Edits to a minibinder against a bacterial STAS/SEC14 domain-containing protein

Target: MPTINIEADVPIDVLVKAVEQLRGAELRQFTAQVLALNAKRMAPSVTQEEAALLLRINNPLPANVQRRFDELIVKRDAETLDDEEHAELLRLTQQVEAFDVARLEALAKLASLRGVILSDLMRQLEIRPFADARG

Starting binder: MKEFEKKLFEVFKEFLEFIRTEFGEKSPALAQYAYILVTKMLIEAIDNGESSEEFAEKVLKELEKLL

Predicted complex (target, then binder):
Amino acid sequence: MPTINIEADVPIDVLVKAVEQLRGAELRQFTAQVLALNAKRMAPSVTQEEAALLLRINNPLPANVQRRFDELIVKRDAETLDDEEHAELLRLTQQVEAFDVARLEALAKLASLRGVILSDLMRQLEIRPFADARG
Amino acid sequence: MKEFEKKLFEVFKEFLEFIRTEFGEKSPALAQYAYILVTKMLIEAIDNGESSEEFAEKVLKELEKLL
């Protein structure tokens, strides 16, 4: 089955209008991805491997996962979680932990490629050692 | 990624599961504290080139204080 490729120019005003509909965590995620792309273009010595690691490091949790996790944390702190919500919070906590581990692995790989100490790299990238969304 | 770092991450994942199962339902605040503490210890272990055995011993000592 043949594929048809359609190339279209999208005016930047249309893109800006779409971005204006993003809020909170979604806008932050988009901004991080745009900054990573710009850094790749401005640093021609950056290898494809380093660029991929930077994209992984700057890719936050999906916005819906982040919102639900934050909502359940508020309920936990207010002691209003029911049993189903408690189980859901445990599952989301496992997802957040897996995401944090993957991000730390990418940071360790990038630190090795650049020949720098992991803690210094995290400071340079303004990355905290623990996720703010968890407390 | 260096071989010693892979072993550190393997041990780290085991401690995350331990913290979640032993602390998470009974004391979420304590589980969060332990998670942050062990994460900082992992970063130091990577920076210092610690063996996974040395890292595990240090983490066990710190977690035992929380029990």

All structures and binding effects described here are computed, and none has been measured.

1. Q: What does I36E, in the binder's second helix, do to the starting design? A: Predicted affinity rises sharply. I36 rested against the target's F130, whereas E36 has no lasting contact. Elsewhere, binder Q32 gains a hydrogen bond to target R134, and binder T39 meets F130. The benefit may be indirect, with a polar side chain letting this target loop settle differently. I36E is carried forward as the baseline.

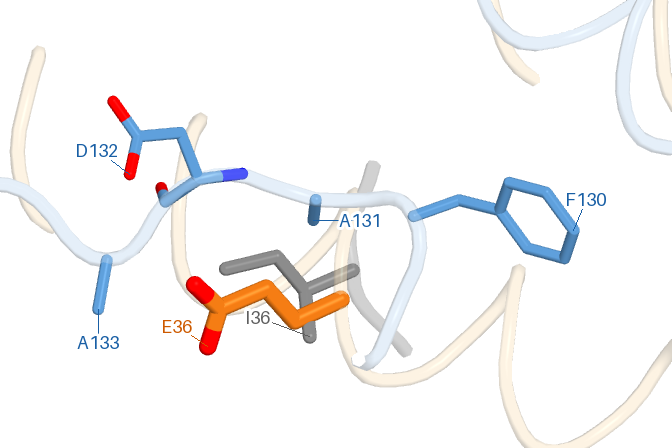
I36E near target F130, A131, D132 and A133, with the old side chain gray, the new one orange and target residues blue. These views use one predicted model apiece and draw its polar contacts as dashes; some don't hold up in repeat predictions, and the text doesn't count them.

2. Q: How does R20Q, in the first helix, compare with the baseline? A: Predicted binding is much weaker. R20 lay against target Q94 and formed a salt bridge with E97, while glutamine only grazes L90, T93 and E97. Shorter and neutral, it probably lacks both the reach and the charge this site rewards. R20 stays.

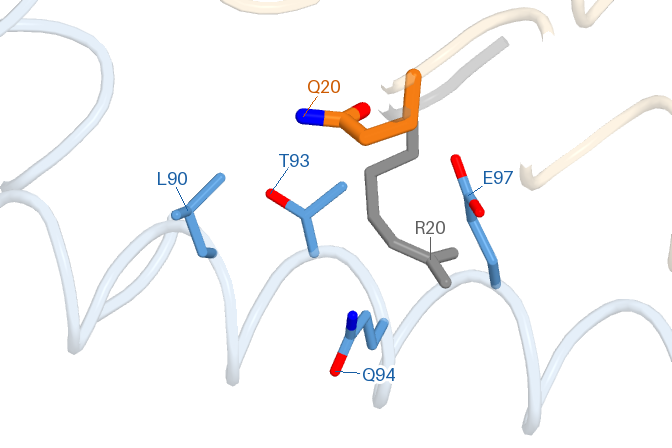
R20Q with target L90, T93, Q94 and E97.

3. Q: What follows from F23K, also in the first helix? A: A large predicted loss, with no reliable placement of the binder. F23 had no lasting contact with the target, so the interface offers no explanation. The ring may support the binder's own fold in a way that charged lysine cannot. The edit is dropped.

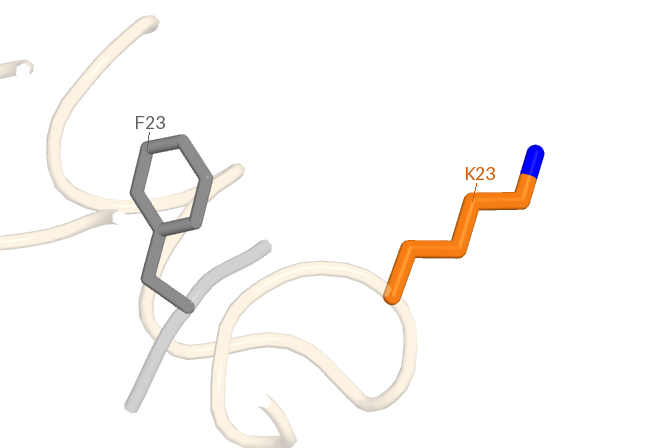
The F23K mutant laid onto the baseline pose, with no target residue near enough to draw.

4. Q: How does P28I+L42V, in the second helix, fare? A: Predicted affinity falls steeply. I28 keeps proline's contact with target R76 and adds H86 and L89, while V42 gives up leucine's light touch on target L104. Binder Y35 gains packing against target E97 and D100, but the Q32 and T39 contacts that came with I36E disappear. Added contacts need not mean a better fit, and neither edit can be blamed alone. Both are discarded.

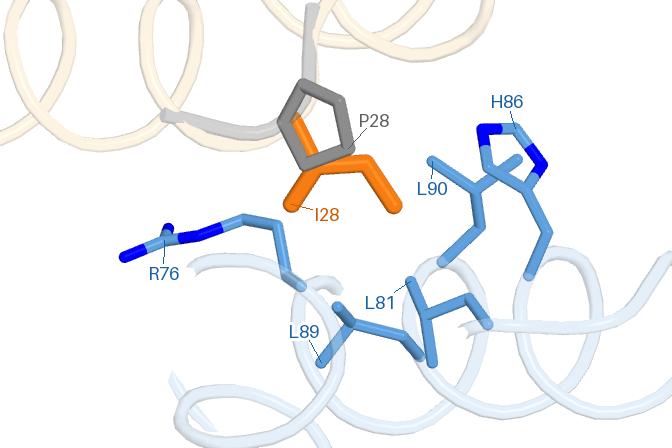
P28I with target R76, L81, H86, L89 and L90, the old binder laid onto the new pose.

5. Q: What is the effect of M1D, at the binder's N-terminus? A: It is expected to reduce affinity. Methionine lay against target K109, but aspartate finds no steady partner, and binder Q32 loses its hydrogen bond to target R134. An opposite charge does not guarantee a salt bridge, and packing by a longer side chain seems more useful here. M1 is retained.

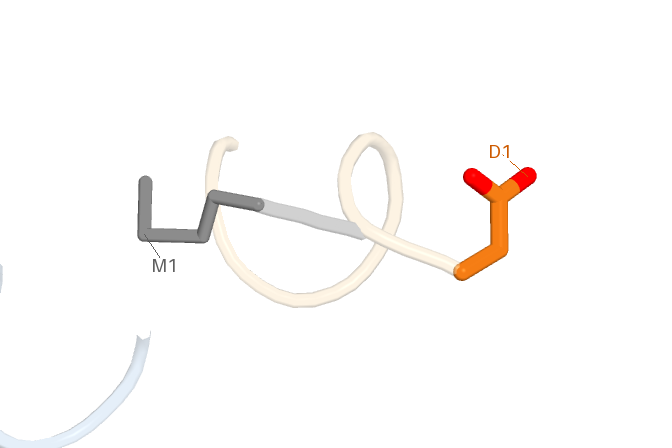
M1D with the old binder laid onto the new pose and no target residue near enough to draw.

6. Q: What happens with D47P, in the second helix? A: Predicted binding weakens greatly, and the binder's position becomes uncertain. D47 sat against target I117 and accepted hydrogen bonds from the backbone of L118 and S119 and from the S119 side chain. Proline's ring cannot do this, which probably removes an anchor, and it may also distort the helix. The baseline stands.

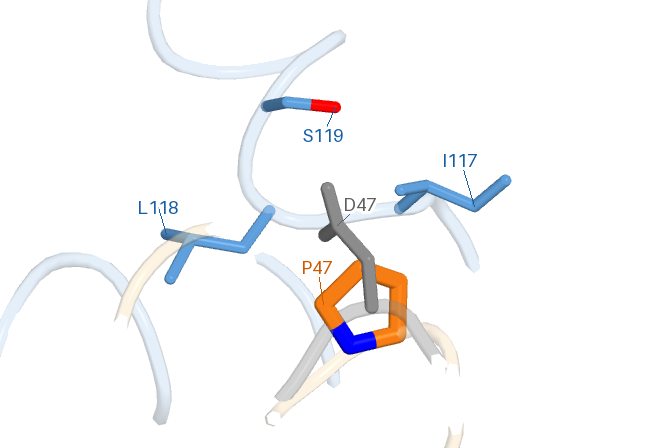
D47P laid onto the baseline pose, with target I117, L118 and S119.

7. Q: Where does F12R, in the first helix, leave the design? A: Predicted affinity drops a long way, and no dependable complex emerges. F12 covered the target's nonpolar V101 and L104. Burying a charge against that patch is likely to be costly, even with the acidic target D100 nearby. F12 stays.

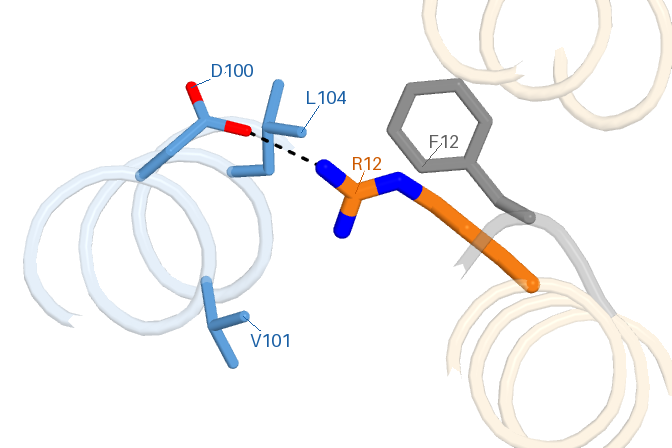
F12R with target D100, V101 and L104.

8. Q: How does I46S, in the second helix, compare? A: It brings a large predicted loss. Isoleucine nestled against target L118, which serine hardly reaches, and new packing of binder Y35 on target E97 does not compensate. L118 appears to need a nonpolar partner of some bulk. The edit is not kept.

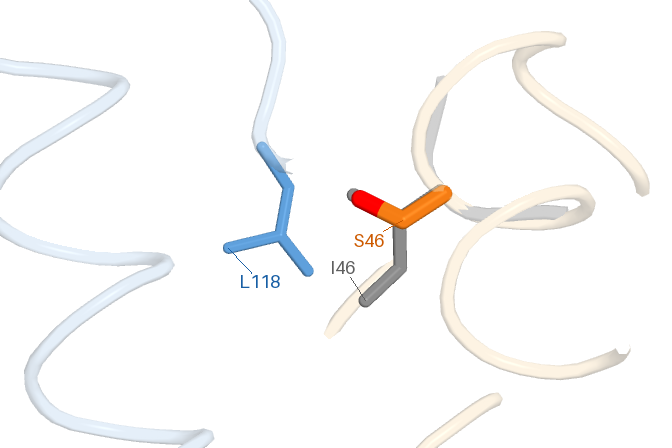
I46S with target L118.

9. Q: What comes of M1Y+E25A, at the N-terminus and in the first helix? A: Predicted binding is weaker. Y1 preserves the contact with target K109 and adds a backbone hydrogen bond to S112, while A25 loses glutamate's contact with target H86. That loss may outweigh the new bond, or tyrosine may itself fit less well, and this mutant cannot separate the two. Neither edit is adopted.

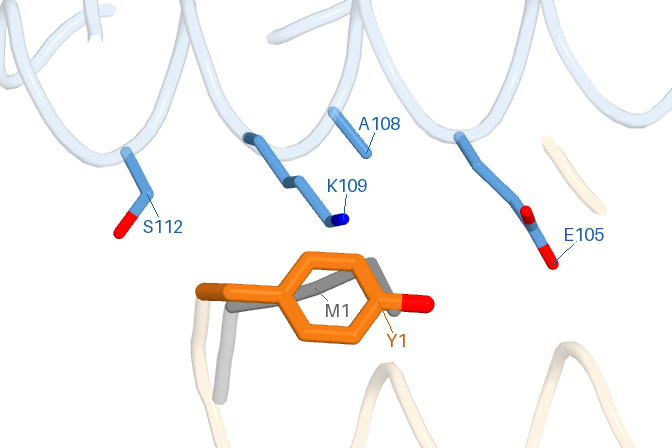
M1Y with target E105, A108, K109 and S112.

10. Q: What does K13L+I43T, with an edit in each of the first two helices, do? A: Predicted affinity falls heavily, and the binding pose is unresolved. K13 lay on target V101 and paired with E105, while I43 fitted among target L104, L118, S119 and M122. Leucine cannot form the salt bridge, and threonine offers less nonpolar surface. Either change could account for the result, and both are dropped.

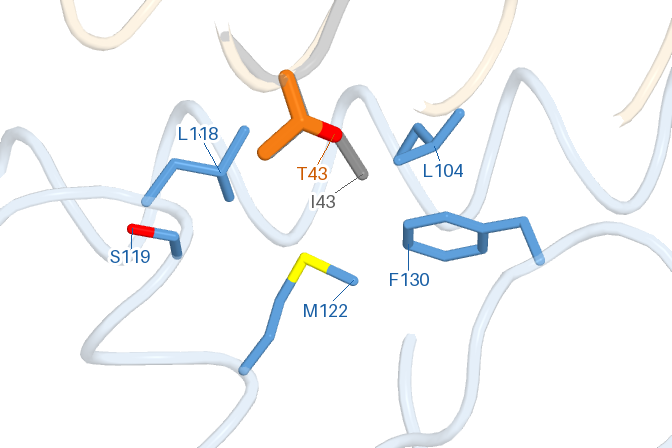
I43T laid onto the baseline pose, with target L104, L118, S119, M122 and F130.

11. Q: How does F9M+P28D, again spanning both helices, perform? A: The pair is expected to reduce affinity substantially. F9 spread over target L104, E105 and A108, whereas M9 touches V101 and E105. D28 replaces proline's packing on target R76 with a salt bridge. That pairing may fail to repay the loss of the aromatic ring, though removing proline could carry its own cost. The baseline is unchanged.

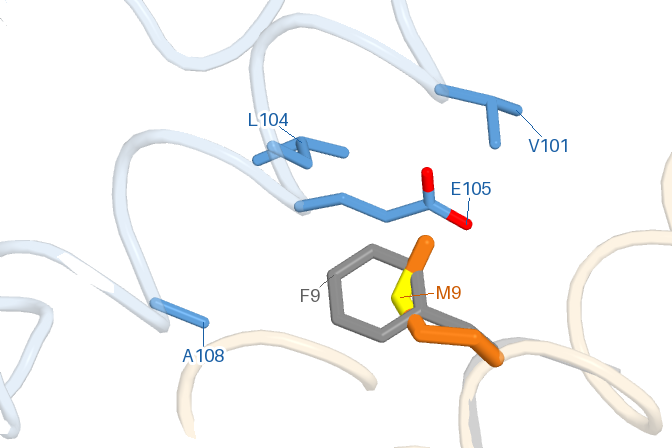
F9M with target V101, L104, E105 and A108.

12. Q: What is the result of F12W+D47W? A: Predicted binding is far weaker. W12 keeps target V101 and L104 and adds D100, but W47 abandons aspartate's hydrogen bonds and lies against target R123, R128 and P129. The binder shifts: its E5 meets target L118, its P28 moves from R76 to H86 and L90, and its M1 and R20 lose their packing on K109 and Q94. The missing D47 anchor is a plausible cause, although W12 may contribute. Both edits are set aside.

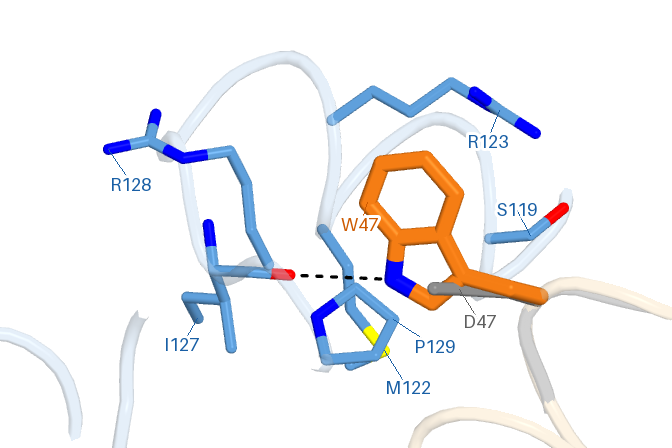
D47W with target S119, M122, R123, I127, R128 and P129, the old binder laid onto the new pose.

13. Q: And D47R on its own? A: Predicted affinity is much lower, with no trustworthy pose. Arginine's side chain donates hydrogen bonds, whereas the target backbone at L118 and S119 calls for an acceptor. The proline, tryptophan and arginine mutants together suggest that this site favors a compact carboxylate. D47 remains.

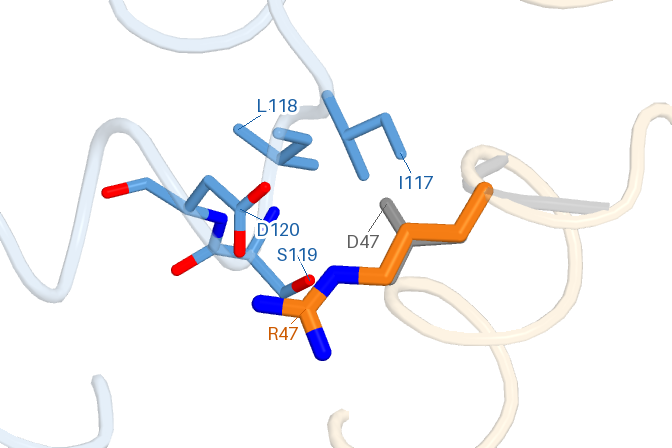
D47R laid onto the baseline pose, with target I117, L118, S119 and D120.

14. Q: What does F9L, in the first helix, change? A: Predicted affinity falls. Leucine keeps target E105 but loses L104 and A108, as methionine did. Binder K13 also loses its salt bridge to E105, and binder Q32 its hydrogen bond to target R134. Being nonpolar seems insufficient here, since the broad ring spans more of the target helix. F9 is kept.

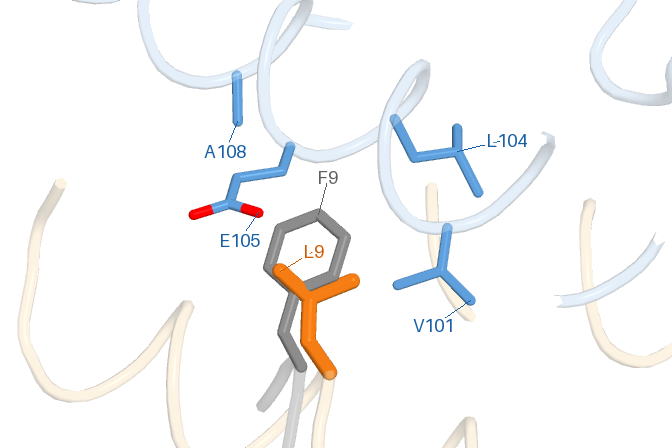
F9L with target V101, L104, E105 and A108.

15. Q: How does E36L, in the second helix, fare? A: The outcome is a large predicted loss. Leucine touches target A131, where glutamate had no steady partner, but binder T39 loses target F130. Both isoleucine and leucine trail glutamate, suggesting that this position prefers polar or acidic character to a direct nonpolar contact. E36 stays.

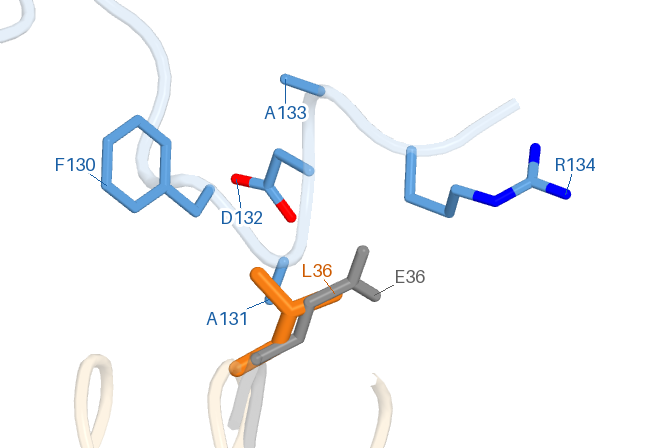
E36L with target F130, A131, D132, A133 and R134.

16. Q: What follows from K13E, in the first helix? A: Predicted binding weakens severely, and the binder cannot be placed with confidence. Lysine lay across target V101 and formed a salt bridge with E105, so glutamate probably turns attraction into repulsion. Like the K13L-containing mutant, this is consistent with a need for positive charge. The edit is discarded.

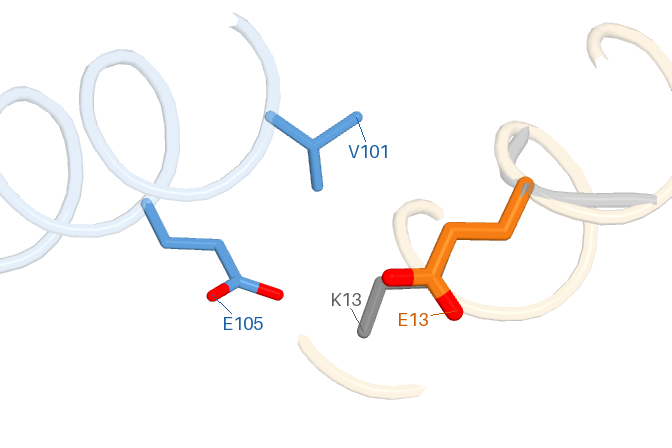
K13E laid onto the baseline pose, with target V101 and E105.

17. Q: What happens with L16P+R20Y, both in the first helix? A: Predicted affinity drops sharply, leaving no clear binding arrangement. L16 only brushed target E97 and V101, but proline in mid-helix is likely to disrupt the backbone. Tyrosine, like glutamine earlier, cannot reproduce R20's salt bridge to target E97. Their shares of the loss are unknown, and neither is kept.

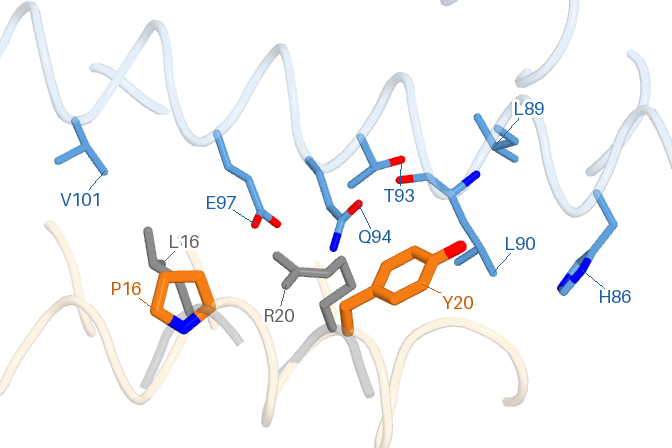
L16P+R20Y laid onto the baseline pose, with target H86, L89, L90, T93, Q94, E97 and V101.

18. Q: How does G24S+A31S, in the first and second helices respectively, compare? A: The pair is expected to enhance affinity. G24 had no lasting target contact and S24 only skims target L90, while position 31 has none before or after. These contacts do not explain the gain. A subtle change in the binder's shape is possible, but neither serine can be credited alone. Both join the baseline.

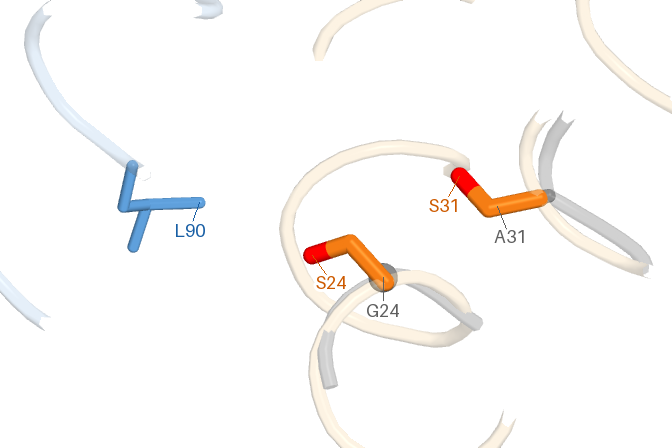
G24S+A31S with target L90.

The best design overall carries G24S+A31S+I36E. Its predicted binding is far stronger than that of the starting binder, and its interface is modelled with confidence.

Final binder: MKEFEKKLFEVFKEFLEFIRTEFSEKSPALSQYAYELVTKMLIEAIDNGESSEEFAEKVLKELEKLL

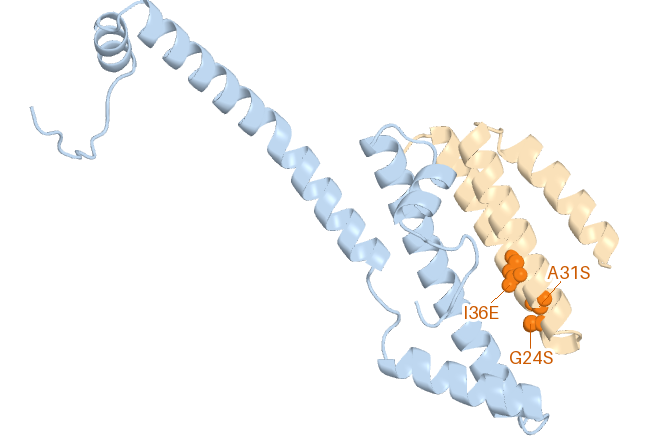
The final complex, with the target pale blue, the binder pale orange and the side chains that differ from the start as orange spheres.

Against this target, the predictions favor nonpolar packing flanked by well-matched polar groups. Binder F9 and F12 supply aromatic rings for target V101, L104 and A108. I46 covers target L118, and I43 fits among L118, S119, M122 and P129, though it was changed only alongside another edit. Positive side chains suit the target's acidic residues, with K13 pairing with E105 and R20 with E97. Position 47 favors aspartate, which accepts hydrogen bonds at target L118 and S119.

Toward the edges, the predictions favor methionine over aspartate at binder position 1, beside target K109, and glutamate at 36, which rests against target F130 in the final complex. The serines at 24 and 31 are supported only as a pair. Binder P28 against target R76 and the hydrogen bond from binder Y35 to target D100 persist, but their individual value is untested.

The changes to avoid, by these predictions, are removing or reversing the charges at binder positions 13, 20 and 47, shrinking the nonpolar side chains at 9 and 46, putting a charge at 12, and placing isoleucine or leucine at 36. Proline within the contact helices also looks risky, as does replacing F23, which seems to matter without any steady contact with the target.